Side chains at the interface of a sugar-phosphatase minibinder

The target, a sugar-phosphatase from Streptacidiphilus: MAAHSSAPAVLTVDAVLFDNDGTLIDSVDSVRRSWALWAQEAGLPSEQLDKVGYLGRRVHEVIGELLPEQEVAEAAARVQQLELADAVNSRLLPGAEELLSALPRDRWAVVTATSRVLALRRFSTLGLTVPMLVGAEDVRRGHPDPEAFLTAAERLGVAPSRCLVVEDTPAGLAAGRAAGMRTLALATSHDPDELDADVMIADLSQVRPLVERDGTLALLVG

The starting design, a 93-residue minibinder: GPTFRFHLTYRSKKLGLEKSVDIEVENLPGETVDAVQEKVVPAFDRAFAAMGVSADLAAEQYRILEAAVAAVEEYFDDGILPEIVELEIEDDD

A model of the two together, with the target as the first chain:
Amino acid sequence: MAAHSSAPAVLTVDAVLFDNDGTLIDSVDSVRRSWALWAQEAGLPSEQLDKVGYLGRRVHEVIGELLPEQEVAEAAARVQQLELADAVNSRLLPGAEELLSALPRDRWAVVTATSRVLALRRFSTLGLTVPMLVGAEDVRRGHPDPEAFLTAAERLGVAPSRCLVVEDTPAGLAAGRAAGMRTLALATSHDPDELDADVMIADLSQVRPLVERDGTLALLVG
Amino acid sequence: GPTFRFHLTYRSKKLGLEKSVDIEVENLPGETVDAVQEKVVPAFDRAFAAMGVSADLAAEQYRILEAAVAAVEEYFDDGILPEIVELEIEDDD
């Protein structure tokens, strides 16, 4: 299949809101292993687990679609324990370190469906310093609800229409669109056909930031 | 800003031992809650290792980290800072 040839996209924004797993951190396989182990322990058929679409969503909400209400808390705690135990070997995805180093620290945040502790553990393992984190505990509703991205935008003091969401999951991209934000998809965890975004790339090495004289942040993509 | 102080006690009834360590995390002028919390996790991981807290106690380690992270957040949200945050991890088996 021939790639569509065009000039690099230029995205003019005031802030960039990054997902963590599968966007900054090469942790999608770790997340999948944790869910697979939990499903095996719970006697849940693998096809039922695959069908629910758990990537990019909060653990409690996913389990709430799979199990009766009274079983959710214990099951969610178990998935989180498995994720934490598996977190030690994470790596940054291609281009992530270079891009984050080039962005002004007051112009980006990490927004994740995972707990603050898991995210902080992964950052610690990688030596990654994050200026702002919105985790699962910071919101009442997870992706695809826009709350997490709107919360990050509010804390950065940036209008949603001036934000770029960078995500690898359908739920996260839907949240970004629902927040009224521009969207950039990475094809790291899903087939490109499953992703609906303004721009799609293979990895973050295709993104180069430029801060203009008036403080405007331009992202050259492609 | 103020230094966050934690007193972490590890008790193992199986081994008949009890160990404690003080953990201090600086809150430098202008640091965000996120910047301070990023220092908490590795400080506690070093403490767990130094006291010999087993990887088998991952759930208890997670609970301790949650409490420490929450104490920092409470200060940034509400200005509440005890002189020391008491935390305890126990190996009953």

The site centres on a target helix carrying hydrophobic Val117 and Leu120 beside positively charged Arg116 and Arg121. The binder's first helix meets this patch and the target's loop and strand from Thr129 to Leu133, while its second helix also reaches target Gln81 and Leu84. All structures and binding outcomes here come from prediction, not experiment. Each substitution is made in the working design, the best so far, and judged against it.

Q: Binder Glu66, in the second helix, rests against target Val117, near the like-charged Glu137. Is E66L an upgrade?

A: No, a predicted downgrade. The binder can no longer be placed reliably. Removing a repulsion while adding hydrophobic surface sounds attractive, and the contacts do not explain the loss.

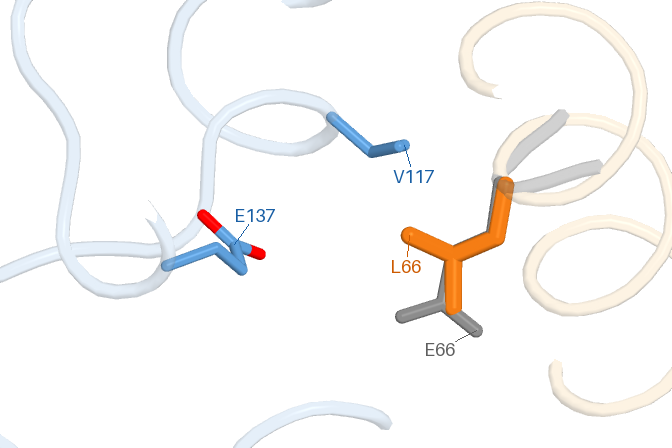
E66L, with the old side chain in gray, the new one in orange, and target Val117 and Glu137 in blue. In every panel, a dashed line is a polar contact in that particular model; the text goes by what most predictions agree on, which may be fewer bonds.

Q: Binder Asp45, in the first helix, forms a salt bridge with target Arg121. Can you tell me whether D45Y improves or worsens binding?

A: It worsens predicted binding greatly, and no dependable complex emerges. Tyrosine is bulky and uncharged, so losing the charge pair is the likely cause.

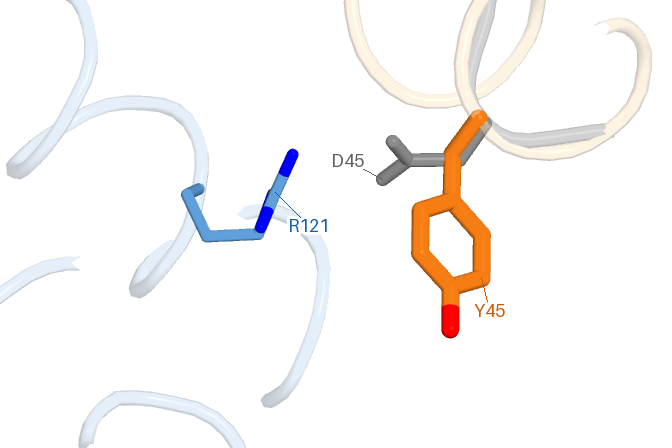
D45Y, overlaid on the earlier design's pose, with target Arg121.

Q: Binder Val41, in the first helix, sits against target Leu120. How does V41S rate as a modification?

A: Very harmful, most likely. The prediction finds no convincing way to seat the binder. Small, polar serine probably cannot replace valine's hydrophobic contact with the leucine.

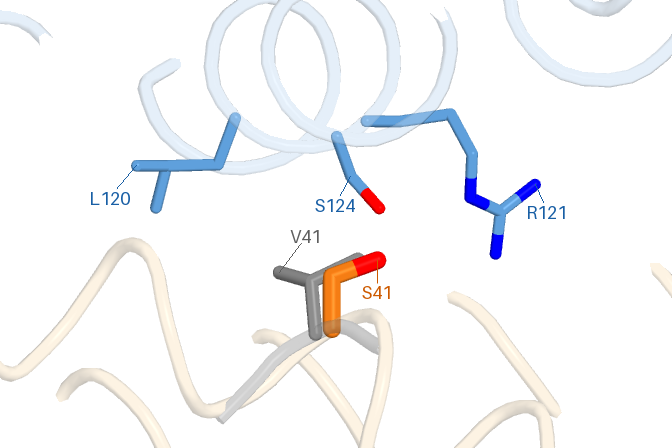
V41S, overlaid on the earlier design's pose, with target Leu120, Arg121 and Ser124.

Q: Binder Ala35, in the first helix, has no consistent target contact. Could you let me know whether A35E is likely to hurt the interaction?

A: No, it is predicted to help a great deal. Glu35 forms a salt bridge with target Arg105 and lies against Thr129 and Pro131. Elsewhere, binder Thr32 gains a hydrogen bond to the backbone of target Pro131, and binder Glu38 meets target Phe123. The longer, acidic side chain seems to secure this edge of the interface by reaching a charge that alanine cannot. A35E enters the working design.

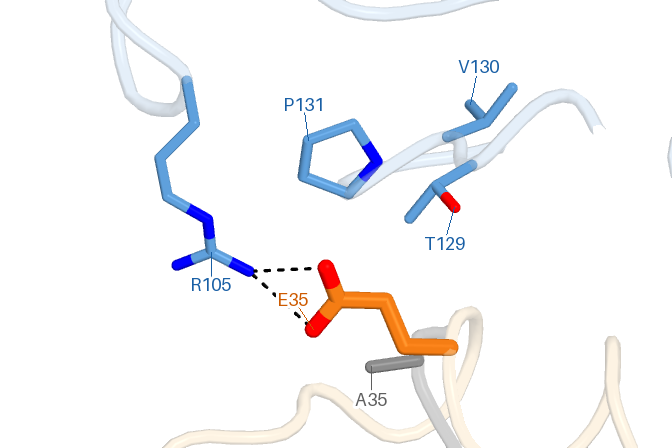
A35E with target Arg105, Thr129, Val130 and Pro131.

Q: Binder Tyr62, in the second helix, touches target Leu84 and Val117. Tell me plainly whether Y62R helps or harms binding.

A: It harms predicted binding badly in this design, leaving the binder's position uncertain. Losing the ring's hydrophobic contacts may be more than the interface, as it stands, can absorb.

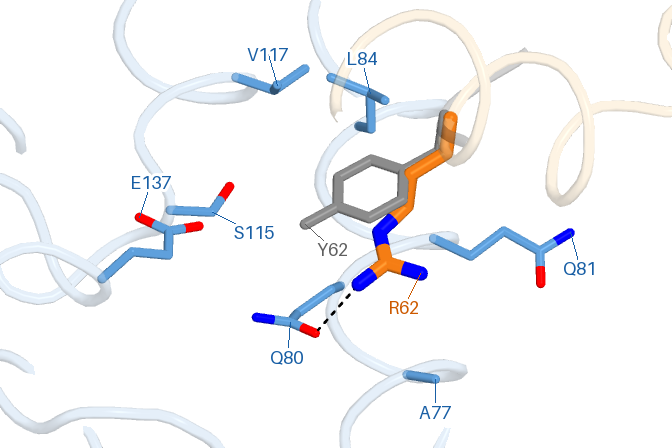
Y62R with nearby target residues including Gln80, Leu84 and Val117.

Q: Binder Thr32, in a loop, hydrogen-bonds to the backbone of target Pro131. Is T32Y an upgrade?

A: No, a steep downgrade in the prediction, with no trustworthy bound arrangement. Tyrosine also has a hydroxyl, but holds it much farther out, probably too far to keep that bond.

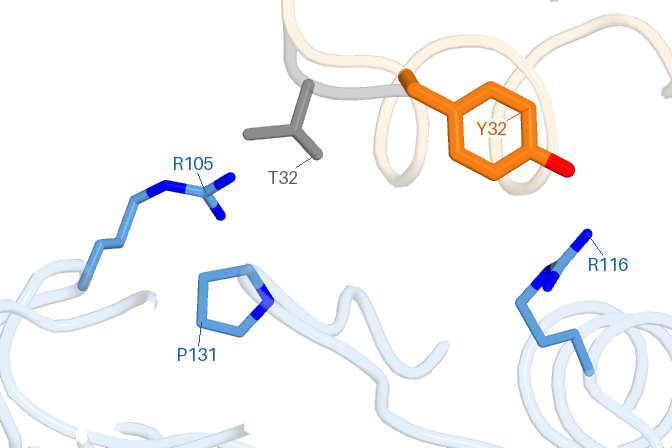
T32Y with target Arg105, Arg116 and Pro131.

Q: Binder Glu38, in the first helix, touches target Leu120, Phe123, Thr129 and Val130, and hydrogen-bonds to the Val130 backbone. Does E38I improve or worsen binding?

A: It improves predicted binding. Ile38 nestles against target Phe123, Ser124, Thr129 and Val130. The hydrogen bond is gone, but this partly hydrophobic patch plausibly suits a nonpolar side chain better than a charge that is costly to shield from water. E38I is carried forward alongside A35E.

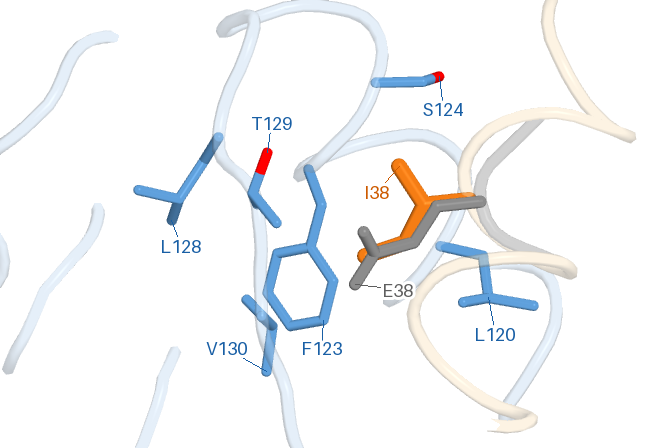
E38I with target residues including Phe123, Ser124, Thr129 and Val130.

Q: Binder Asp34, in the first helix, makes a salt bridge with target Arg116, touches Met132 and Leu133, and hydrogen-bonds to the Leu133 backbone. Rate D34E as a modification.

A: Neutral, most likely. Glu34 keeps all those interactions and also touches target Pro131. Either acid appears able to do the job, and the working design keeps Asp34.

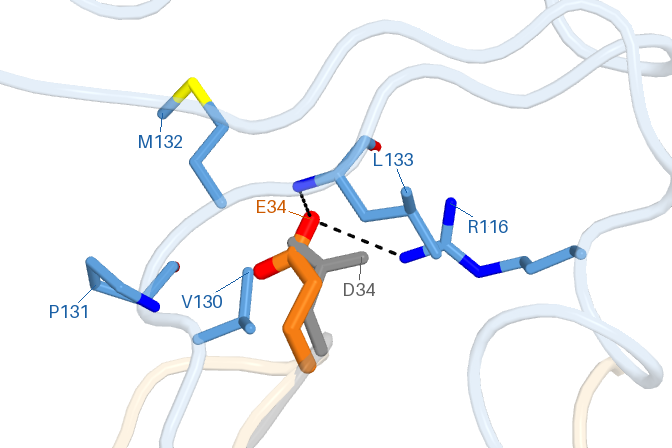
D34E with target Arg116 and the stretch from Val130 to Leu133.

Q: Binder Tyr62 still touches target Leu84 and Val117. Could you let me know whether Y62R, made in the current working design, is likely to hurt the interaction?

A: No, here it is expected to help. Arg62 lies along target Gln80 and Leu84, giving up Val117, and binder Ala59 loses touch with target Gln81. Only E38I separates this design from the earlier Y62R design. Perhaps a better-seated first helix lets the second accommodate arginine, though the contacts do not establish why the outcome reverses. Y62R joins the working design.

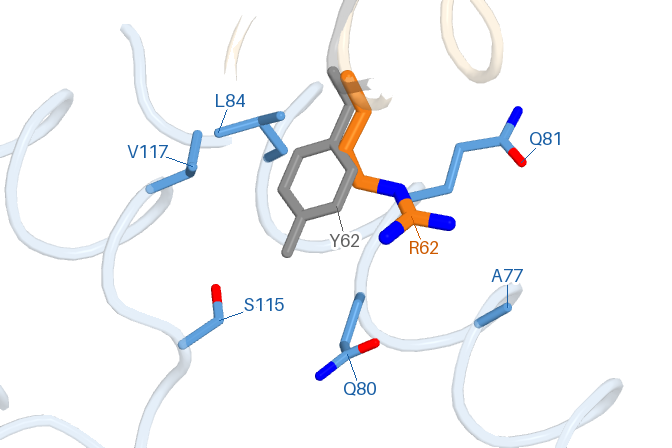
Y62R with target residues including Gln80, Gln81, Leu84 and Val117.

Q: Binder Leu17, in the second strand, makes no lasting contact with the target. Tell me plainly whether L17V helps or harms binding.

A: Neither, really, as predicted. Valine also stays clear of the target, and the fold presumably tolerates the smaller hydrophobic residue. Leu17 stays.

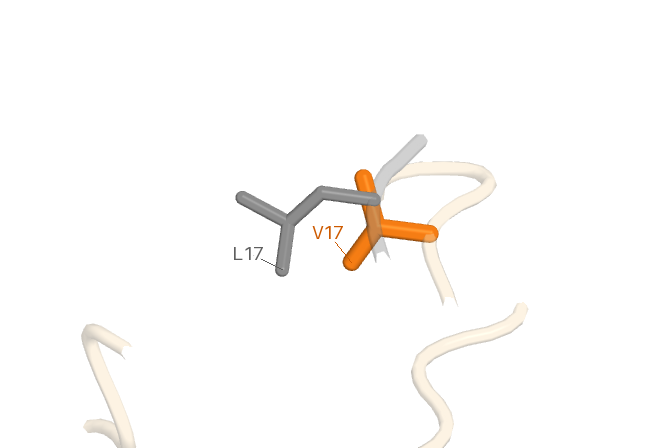
L17V, with no target residue near enough to draw.

Q: Binder His7, in the first strand, has no regular partner on the target. Is H7R an upgrade?

A: No, more of a sidegrade in the model. Arg7 finds no partner either, which probably explains why the added charge matters little. His7 is retained.

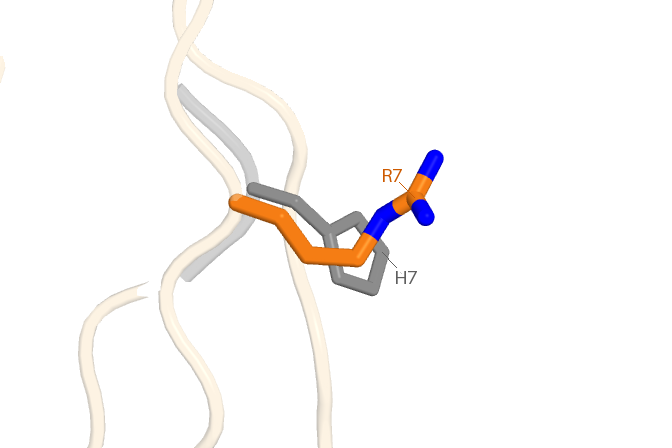
H7R, with no target residue within drawing range.

Q: Binder Arg62 lies against target Gln80 and Leu84. Can you tell me whether R62E improves or worsens binding?

A: It worsens computed binding. Glu62 keeps target Leu84 but loses Gln80. Shorter reach may be responsible, although the charge reverses too, and this design cannot separate the two effects.

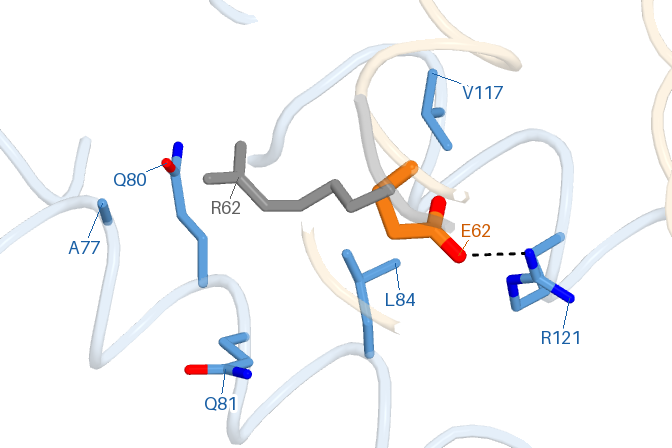
R62E with target residues including Gln80, Leu84 and Arg121.

Q: Binder Gln37, in the first helix, hydrogen-bonds to target Arg116 and touches Leu120. How would you rate Q37K?

A: Severely harmful, by prediction, with no reliable placement of the binder. Lysine cannot accept a hydrogen bond from arginine, and its positive charge probably repels target Arg116.

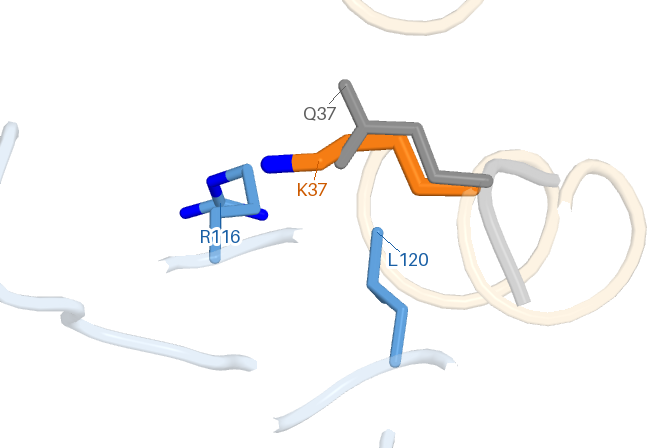
Q37K, overlaid on the earlier design's pose, with target Arg116 and Leu120.

Q: Binder Val41 now contacts target Leu120 and Arg121. If it isn't too much trouble, is V41L likely to hurt the interaction?

A: Yes, it is predicted to hurt. Leu41 touches the same residues, but binder Ile38 loses target Thr129. The larger side chain may nudge the helix out of place. Together with V41S, this suggests that both size and hydrophobicity matter here.

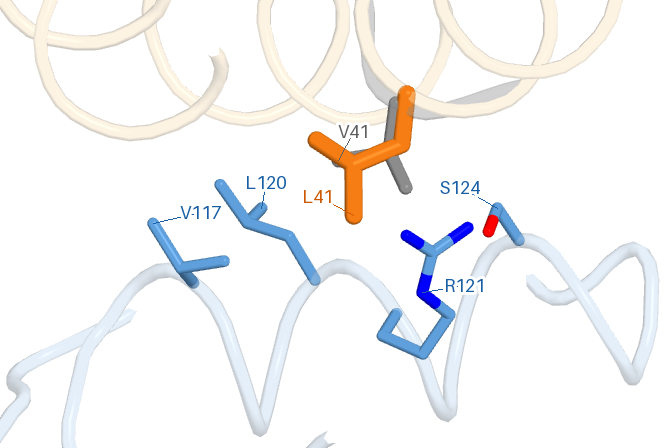
V41L with target Val117, Leu120, Arg121 and Ser124.

Q: Binder Gly30, in a loop, only grazes target Arg105. Tell me plainly whether G30I helps or harms binding.

A: It harms modelled binding greatly, and no well-defined complex results. So faint a contact hardly explains this. The loop may need a backbone shape that glycine allows and branched isoleucine resists.

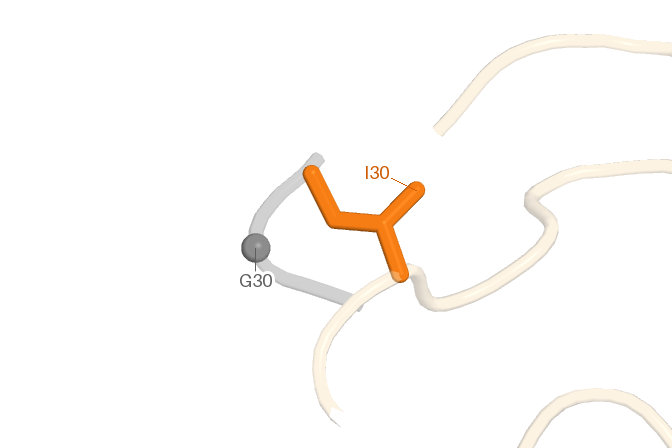
G30I, overlaid on the earlier design's pose, with no target residue close enough to show.

Q: Binder Pro42, in the first helix, rests on target Ser124. Is P42A an upgrade?

A: Yes, a predicted upgrade. Ala42 only brushes target Ser124, but contacts shift elsewhere. Binder Ala59 regains target Gln81, binder Gln61 hydrogen-bonds to target Arg121, and binder Val69 meets target Val117. Binder Glu73 is no longer near the like-charged target Asp138, while binder Ile38 loses target Thr129. Proline strains helices, so replacing it may relax the first helix and let the second settle against the target. P42A is kept.

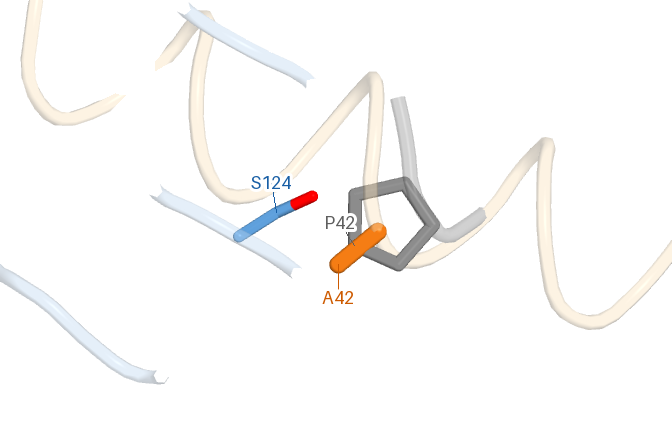
P42A with target Ser124.

The best design overall carries A35E, E38I, P42A and Y62R. Its interface is modelled with confidence, and it is predicted to bind far better than the start.

Its sequence: GPTFRFHLTYRSKKLGLEKSVDIEVENLPGETVDEVQIKVVAAFDRAFAAMGVSADLAAEQRRILEAAVAAVEEYFDDGILPEIVELEIEDDD

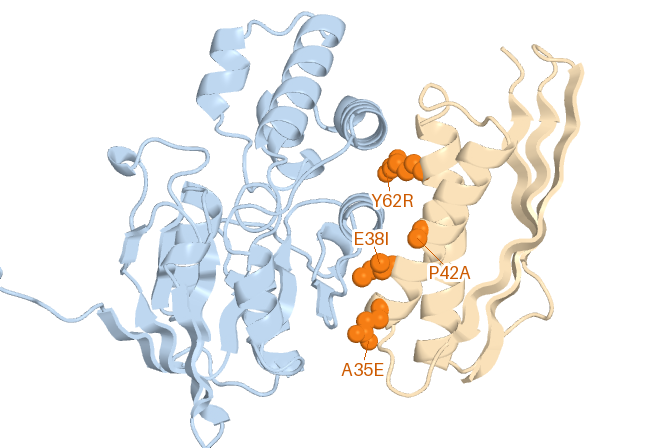
The whole final complex, with the target pale blue, the binder pale orange and the side chains that differ from the start as orange spheres.

The predictions favor a first helix that offers partners to the target's arginines. That means an acid at binder position 34 for target Arg116, where aspartate and glutamate serve alike, glutamate at 35 for Arg105, and aspartate at 45 for Arg121. Neutral binder Gln37 adds a hydrogen bond to target Arg116. Among these polar contacts, the models prefer hydrophobic side chains of suitable size: binder Ile38 against target Phe123 and Val130, and binder Val41 against target Leu120. Alanine is favored over proline at 42, and the binder's preceding loop does best with Gly30 and Thr32 left in place.

On the second helix, binder Leu65, Glu66 and Val69 cover target Val117, and binder Gln61 bonds to target Arg121. Binder Arg62 reaches target Gln80 and Leu84, but is favored only in the design that already has Ile38, so a substitution's value can depend on the rest of the interface.

The predictions argue against the bulky replacements tried at binder positions 30, 32 and 45, lysine facing target Arg116, serine or leucine at 41, glutamate at 62 and leucine at 66. The strand substitutions at 7 and 17, away from the target, make little difference to predicted binding.